User: The target is the ATP synthase epsilon chain: MAELNVEIVSEERSIWSGAASAVSARTVNGEIGILPGHTPMLAVLGDGEVVVRTTDGGTVTAQAHGGFFSVDHDRVVIAATSARLGDAAAA

The starting binder is this nanobody: QVQLQESGGGLVQAGGSLRLSCTTSGFIDSIYSLSWFRQAPGEEREFVGAIDRRGGIKDYADSVKGRFTISRDNAKNTFYLQMNSLKTEDTAVYYCAALALLRGPGPEHRMYWGQGTQVTVSS

The predicted pose of the binder on its target:
């Protein structure tokens, strides 16, 4: 199964990482969705929710503010000055 | 680990220009992207712009787009923020940051930060 390697970084440390089938995030230009095979990109994060569809069928959400969203060779990094995991992330 | 040192801050009048430098050292091959942030007194740290490790992909916050440019000199391990048409609201401590990815199972991305350089724009 094709998959993404996802990491959410708040300030200097990772707050979540895992394998995913899809990621969506709010950028300053609107919402964007990333699937495996996406071309390299950088985008400025807007205020809002990052949603990770994990490969085990679950969902991880995080509120992120002030940073950027990076994709390269199925590696997705959300680097934000402020990010907090939602309730579902405890799974 | 990655170390960053900013330089080039100072006092400048509105409408002026300033170029900040960020020199990187340490495990610089692990750097995935470089970015600039700023923080004004009493405010949260604000994203200014980022450049990928190859230098081909850049993006900027709307508040600085068209006025600020990030560039890099890979031979000197140095990245720049060229700031033109400065406004008093650009007054802040500017931080260079590196997102570094350690390869292999287990290592996580880390953000490494410089100590900051003050930019003050007077009217």
């Amino acid at each position: 199964m094709a998959e993404l390697n996802v990491e959410i970084v708040s300030e200097e440390r990772s707050i979540w990482s895992g394998a995913a089938s899809a990621v969506s995030a709010r950028t300053v230009n609107g919402e964007i969705g990333i699937l495996p095979g996406h071309t390299p990109m950088l985008a400025v994060l807007g205020d809002g929710e990052v949603v990770v569809r994990t490969t085990d069928g679950g969902t991880v959400t995080a509120q992120a503010h002030g940073g950027f969203f990076s994709v390269d060779h199925d590696r997705v990094v959300i680097a934000a000055t402020s990010a907090r995991l939602g309730d579902a992330a405890a799974a | 680990q990655v170390q960053l040192q900013e330089s080039g801050g100072g006092l400048v009048q509105a409408g002026g220009s300033l170029r900040l430098s960020c020199t990187t050292s340490g495990f610089i091959d692990s750097i995935y992207s470089l970015s600039w942030f700023r923080q004004a007194p009493g405010e949260e740290r604000e994203f200014v712009g980022a450049i990928d490790r190859r230098g081909g992909i850049k993006d900027y916050a709307d508040s600085v787009k068209g006025r600020f440019t990030i560039s890099r000199d890979n031979a000197k391990n140095t990245f720049y923020l060229q700031m033109n048409s400065l406004k008093t609201e650009d007054t802040a401590v500017y931080y260079c940051a590196a997102l570094a990815l350690l390869r292999g199972p287990g290592p996580e991305h880390r953000m490494y930060w410089g100590q900051g350089t003050q930019v003050t724009v007077s009217s």

Where do they meet?

Advisor: The nanobody covers a largely beta-stranded surface, including the target's hydrophobic Leu42, Val44, Phe68 and Val77 and acidic Glu7, Glu11 and Glu12. Numbering runs sequentially along each chain, following no antibody scheme. All structures and binding effects here are computed, and would need confirming by experiment.

User: What do the binder mutations p.Ser35Tyr and p.His109Trp do together?

Advisor: Ser35 in CDR1 touches target Phe68, while His109 in CDR3 hydrogen-bonds to target Glu7. Computed binding goes down sharply. No reliable pose emerges, perhaps because the larger rings cannot fit.

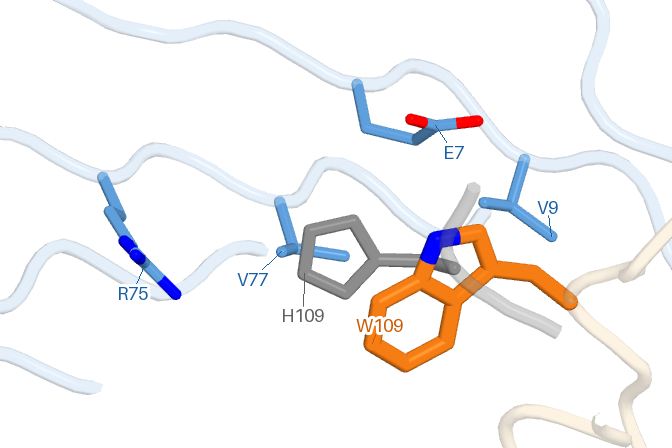
Binder p.His109Trp near target Glu7, Arg75 and Val77, with the old side chain gray, the new orange and target residues blue. These views use one predicted model apiece and draw its polar contacts as dashes; the discussion ignores those that don't recur across predictions.

User: And p.Ala50Phe with p.Glu108Asn?

Advisor: Ala50 in CDR2 rests on target Phe68; Glu108 in CDR3 touches target Ser14, near the like-charged Glu7. The pair is predicted to be deleterious. Its placement is uncertain, but crowding at 50 could outweigh any relief of repulsion.

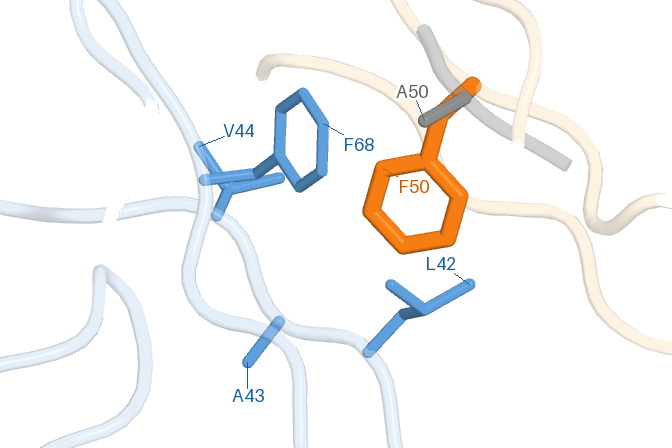
Binder p.Ala50Phe beside target Leu42, Val44 and Phe68.

User: What about p.Ser33Val?

Advisor: Ser33 in CDR1 lies against target Phe68. Computed binding goes up, making this the incumbent, the best design so far and the base for further mutations. Valine reaches target Leu42 as well as Phe68, and probably suits this greasy patch better than a hydroxyl does.

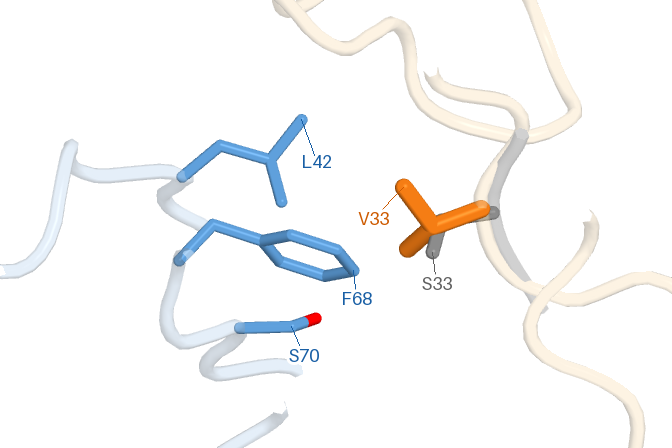
Binder p.Ser33Val with target Leu42, Phe68 and Ser70.

User: How does p.Leu99Met with p.Met111Arg fare?

Advisor: In CDR3, Leu99 contacts target Phe68 and Val77, and Met111 pairs backbone to backbone with target Glu12. The prediction is strongly deleterious, with no dependable pose. Arginine may bring charge too close to hydrophobic surface, though either mutation could be responsible.

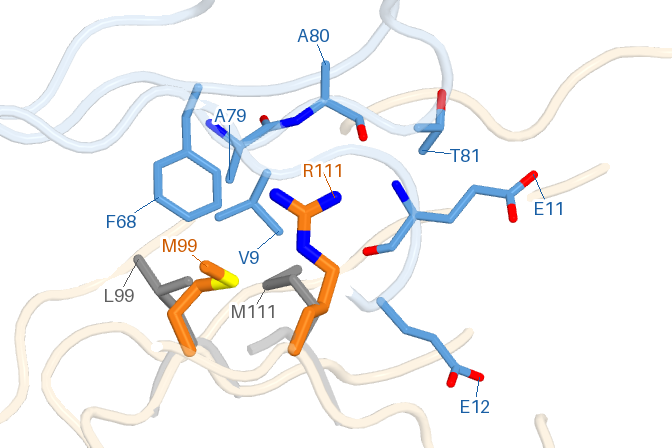
Binder p.Leu99Met and p.Met111Arg overlaid on the earlier pose, near target Glu12 and Phe68.

User: And p.Leu99Ile alone?

Advisor: This replaces the same leucine on target Phe68 and Val77. It is predicted to be neutral, so the incumbent keeps Leu99. Isoleucine holds target Phe68 and trades Val77 for Ala79, apparently an even hydrophobic exchange.

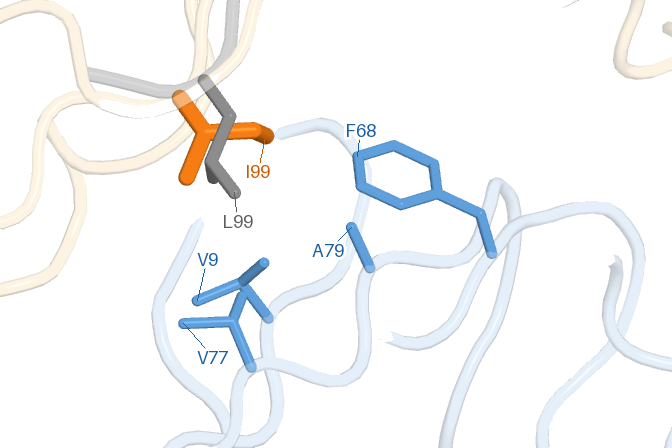
Binder p.Leu99Ile among target Phe68, Val77 and Ala79.

User: What happens with p.Ile57Trp and p.Glu108Gln?

Advisor: Ile57 in CDR2 spans target Pro40, Met41 and Leu42, while binder Glu108 now forms a salt bridge with target Arg13. Computed binding goes down. Tryptophan retains only Pro40 and glutamine gives up the bridge; either loss might matter.

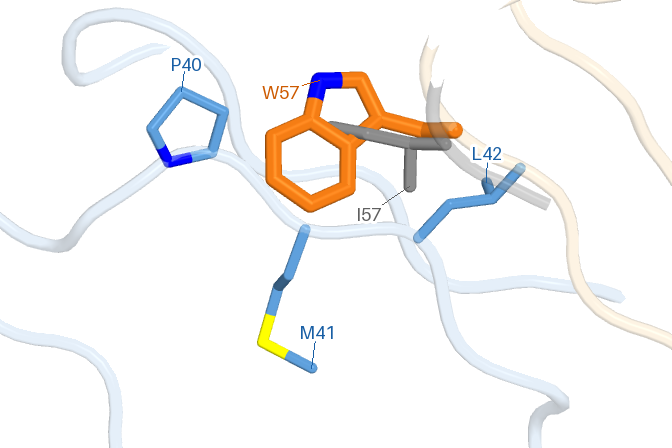
Binder p.Ile57Trp beside target Pro40, Met41 and Leu42.

User: What about p.Val33Ser plus p.Met111His?

Advisor: Binder Val33 sits on target Leu42 and Phe68, and binder Met111 on target Glu12. Computed binding drops steeply, and the pose is unresolved. Restoring serine undoes the earlier gain, and the size of the fall suggests histidine also costs something.

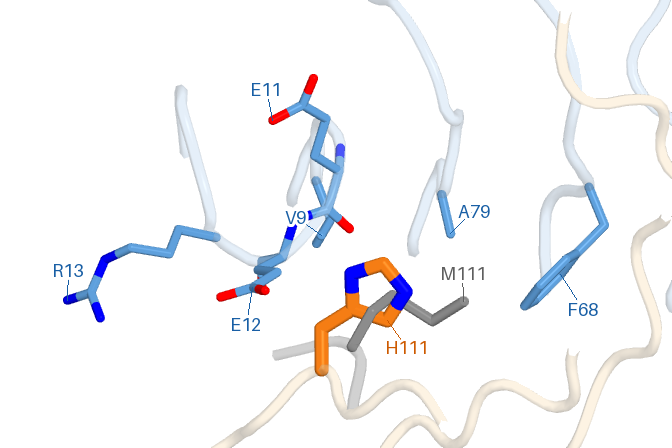
Binder p.Met111His overlaid on the earlier pose, near target Val9, Glu11 and Glu12.

User: And p.Asp52Met with p.Lys58Ala?

Advisor: In CDR2, Asp52 only grazes target Leu42, and Lys58 has no consistent partner. The pair is predicted to be beneficial and joins the incumbent. Met52 settles against Leu42, which Ala58 just brushes. Replacing a charge beside that leucine plausibly helps, but neither mutation is tested alone.

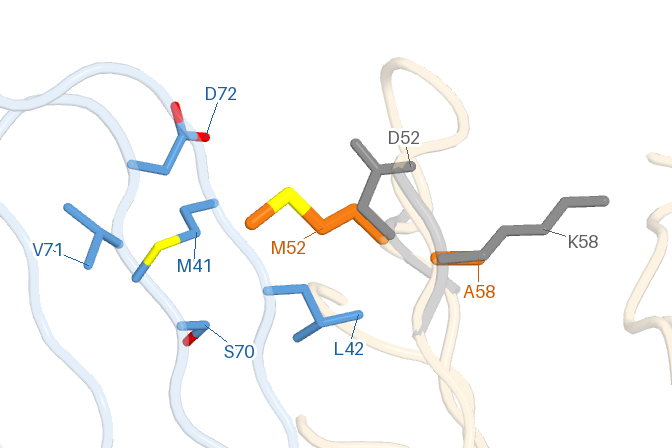
Binder p.Asp52Met and p.Lys58Ala with target Leu42, Ser70 and Asp72.

User: How about p.Asp59Leu and p.Pro107Leu?

Advisor: Asp59 in CDR2 hydrogen-bonds to the backbone of target Val44, and Pro107 in CDR3 leans on target Arg75. Together the mutations lower computed binding. Leu59 contacts target Leu42, Ala43 and Val44, which may not repay the lost hydrogen bond and the fainter Arg75 contact.

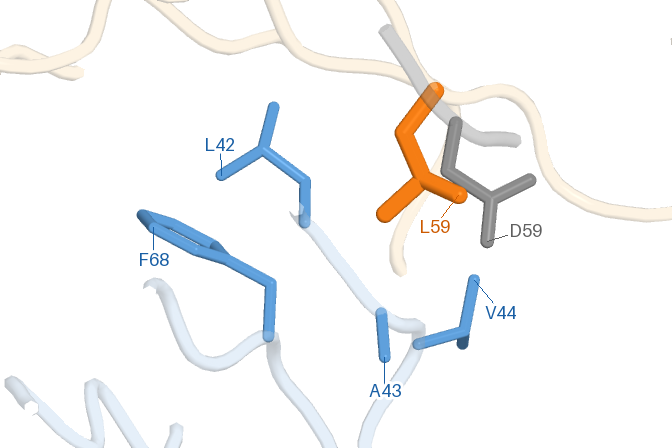
Binder p.Asp59Leu alongside target Leu42, Ala43 and Val44.

User: What comes of p.Ala50Glu with p.Met111Trp?

Advisor: Binder Ala50 now skims target Leu42 and Phe68, and binder Met111 touches target Glu12 and Phe68. This design is predicted to be highly deleterious. It finds no convincing placement; a buried carboxylate and an oversized ring are both plausible causes.

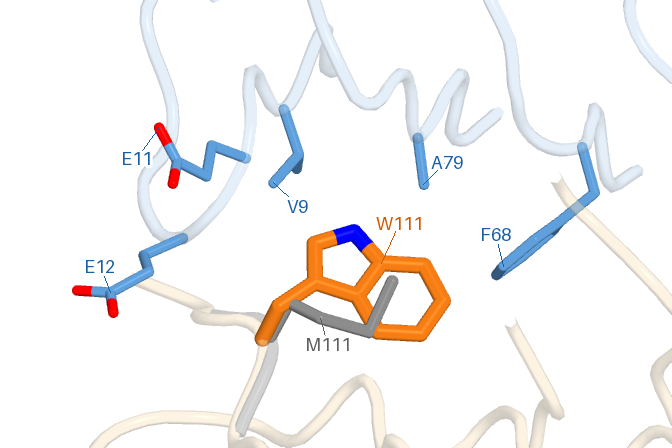
Binder p.Met111Trp overlaid on the earlier pose, near target Val9, Glu12 and Phe68.

User: And p.Val33Lys?

Advisor: The incumbent's Val33 rests against target Phe68. With lysine, computed binding goes far down. The pose is unreliable, but this hydrophobic spot probably cannot accommodate a long, charged side chain.

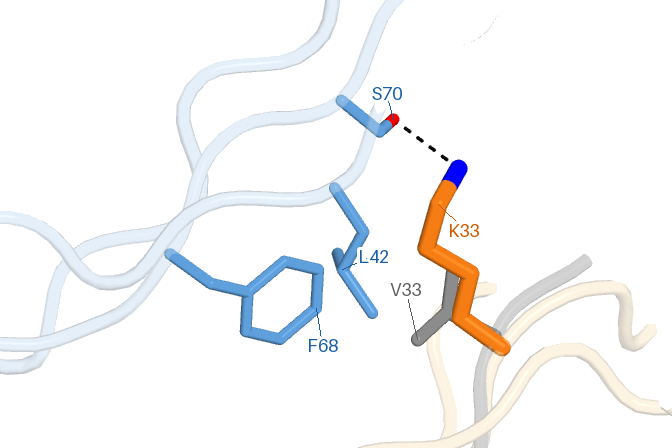
Binder p.Val33Lys near target Leu42, Phe68 and Ser70.

User: What do p.Gly106Pro and p.Glu108Arg do?

Advisor: In CDR3, Gly106 makes no lasting contact, while Glu108 touches target Ser14 and remains near target Glu7. Computed binding rises, and both mutations are carried forward. Pro106 brushes target Ser17, Arg108 hydrogen-bonds through its backbone to Glu7, and binder Arg54 gains a salt bridge with target Asp72. Reduced repulsion, a stiffer loop or both could explain the gain.

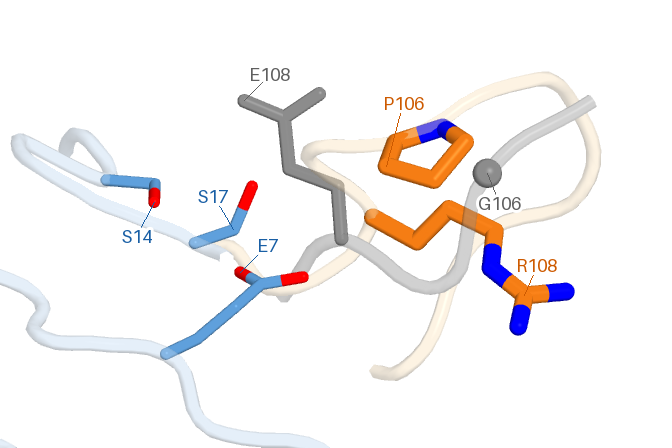
Binder p.Gly106Pro and p.Glu108Arg with target Glu7, Ser14 and Ser17.

User: How does p.Tyr32Lys with p.Asp59Phe compare?

Advisor: Tyr32 in CDR1 contacts target Asp72 and Arg75; binder Asp59 now lies on target Leu42 and Val44. The predicted effect is severely deleterious. Lys32 has no stable contact, Phe59 keeps only Leu42, and binder Ile57 loses target Pro40 and Leu42. The bulky ring may displace CDR2, although its effect is not isolated.

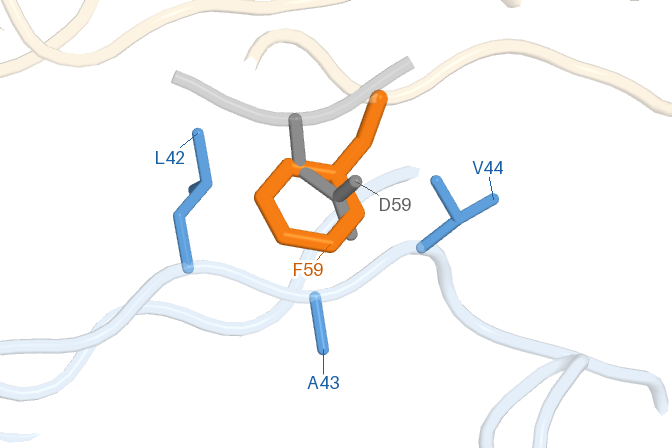
Binder p.Asp59Phe beside target Leu42, Ala43 and Val44.

User: And p.Ala50Asn by itself?

Advisor: The incumbent's Ala50 sits against target Phe68. Computed binding falls a long way. Asparagine scarcely meets target Leu42 and Phe68, and the bonds made by binder Arg54 and Arg108 disappear. Like the phenylalanine and glutamate designs, this suggests that position 50 has room only for something small.

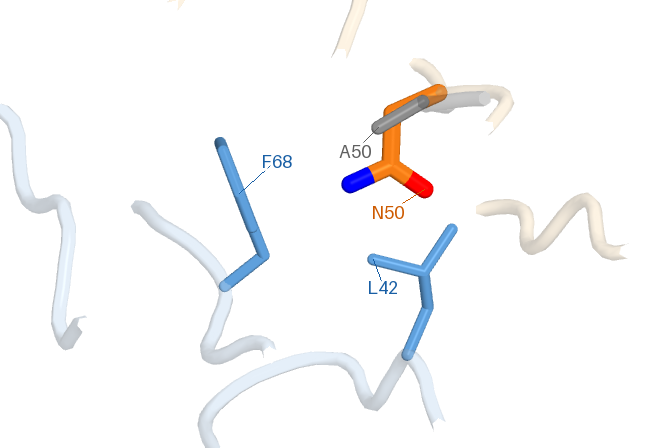
Binder p.Ala50Asn with target Leu42 and Phe68.

User: What about p.Ser35Thr and p.Ile57Thr?

Advisor: Binder Ser35 lightly touches target Phe68, and binder Ile57 covers target Pro40, Met41 and Leu42. The combination is predicted to be deleterious. Thr35 meets Phe68 more fully, but Thr57 loses Pro40, so reduced hydrophobic coverage may be the cost.

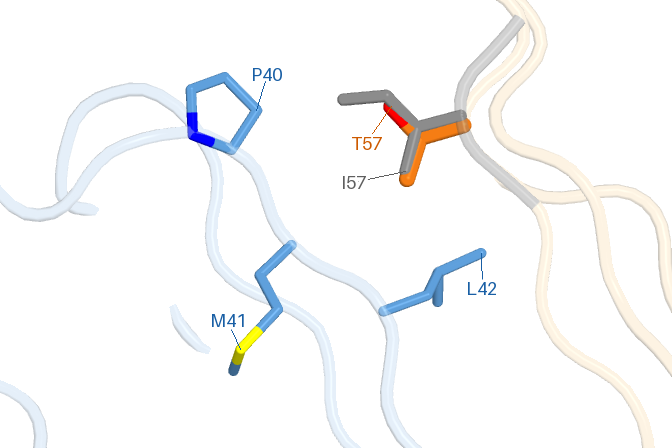
Binder p.Ile57Thr near target Pro40, Met41 and Leu42.

User: And p.Met52His with p.Pro106Thr?

Advisor: Binder Met52 contacts target Leu42, and binder Pro106 grazes target Ser17. Computed binding goes down. His52 keeps Leu42 and adds a hydrogen bond to target Ser70, but Thr106 has no regular partner, and binder Arg54 and Arg108 lose their bonds. One new hydrogen bond seemingly cannot offset losses elsewhere.

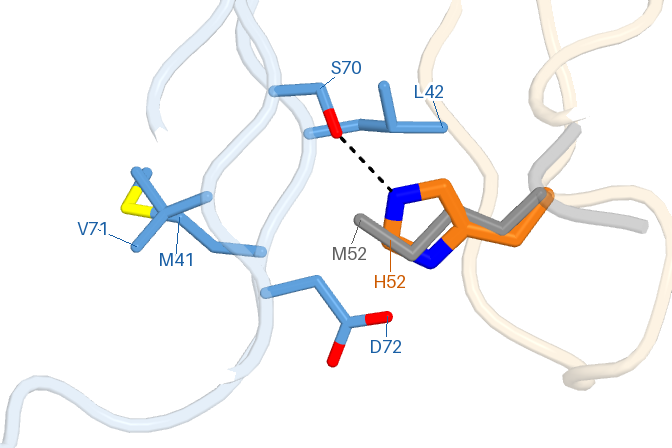
Binder p.Met52His among target Leu42, Ser70 and Asp72.

User: What does p.Tyr32Gln do?

Advisor: Binder Tyr32 lies against target Asp72 and Arg75. The mutation is predicted to be beneficial and enters the incumbent. Glutamine makes no persistent contact, and the salt bridge from binder Arg54 is lost, so the contacts do not explain the gain.

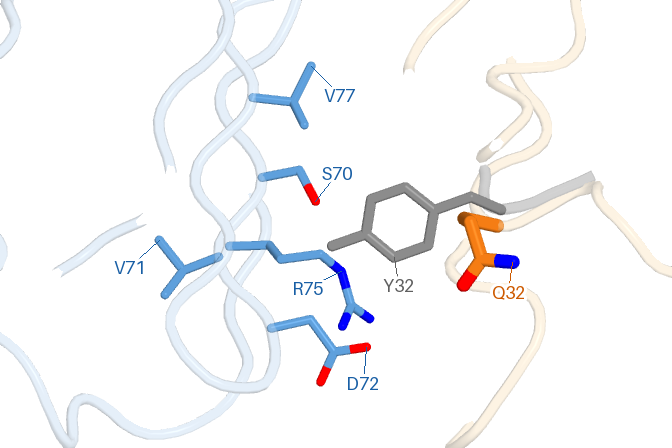
Binder p.Tyr32Gln near target Ser70, Asp72 and Arg75.

User: Which design ranks highest overall?

Advisor: The one carrying p.Tyr32Gln, p.Ser33Val, p.Asp52Met, p.Lys58Ala, p.Gly106Pro and p.Glu108Arg. Its interface is confidently modelled, and its computed binding is far above that of the start.

Its sequence is: QVQLQESGGGLVQAGGSLRLSCTTSGFIDSIQVLSWFRQAPGEEREFVGAIMRRGGIADYADSVKGRFTISRDNAKNTFYLQMNSLKTEDTAVYYCAALALLRGPPPRHRMYWGQGTQVTVSS

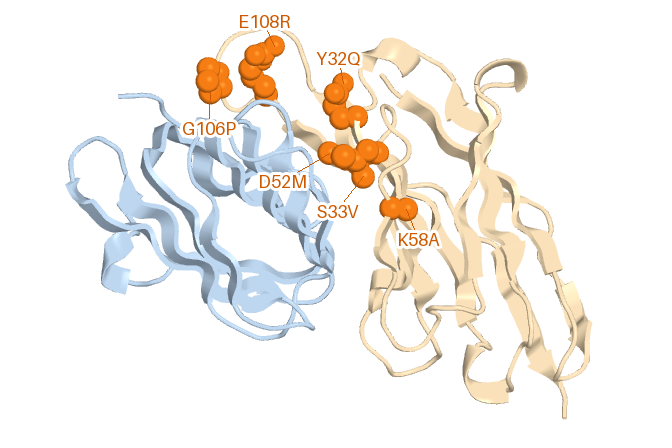
The whole final complex, with the target pale blue, the binder pale orange and side chains that differ from the start as orange spheres.

User: What does this target want from a binder?

Advisor: The predictions favor close hydrophobic cover over target Leu42, Val44 and Phe68, supplied by binder Val33, Met52, Ile57, leucine or isoleucine at 99, and framework Phe47. Beside Phe68 they favor small binder residues, clearly Ala50 and more tentatively Ser35.

Along the acidic edge, they favor keeping binder His109 and Met111, which hydrogen-bond to target Glu7 and Glu12 respectively, together with the binder's Pro106 and Arg108 pair. At binder position 32, glutamine is preferred to tyrosine despite making less contact.

They disfavor lysine at binder position 33 and enlarging Ala50. On evidence from paired mutations only, they also argue against tryptophan or threonine at 57, large hydrophobic residues in place of Asp59, and replacing His109 or Met111.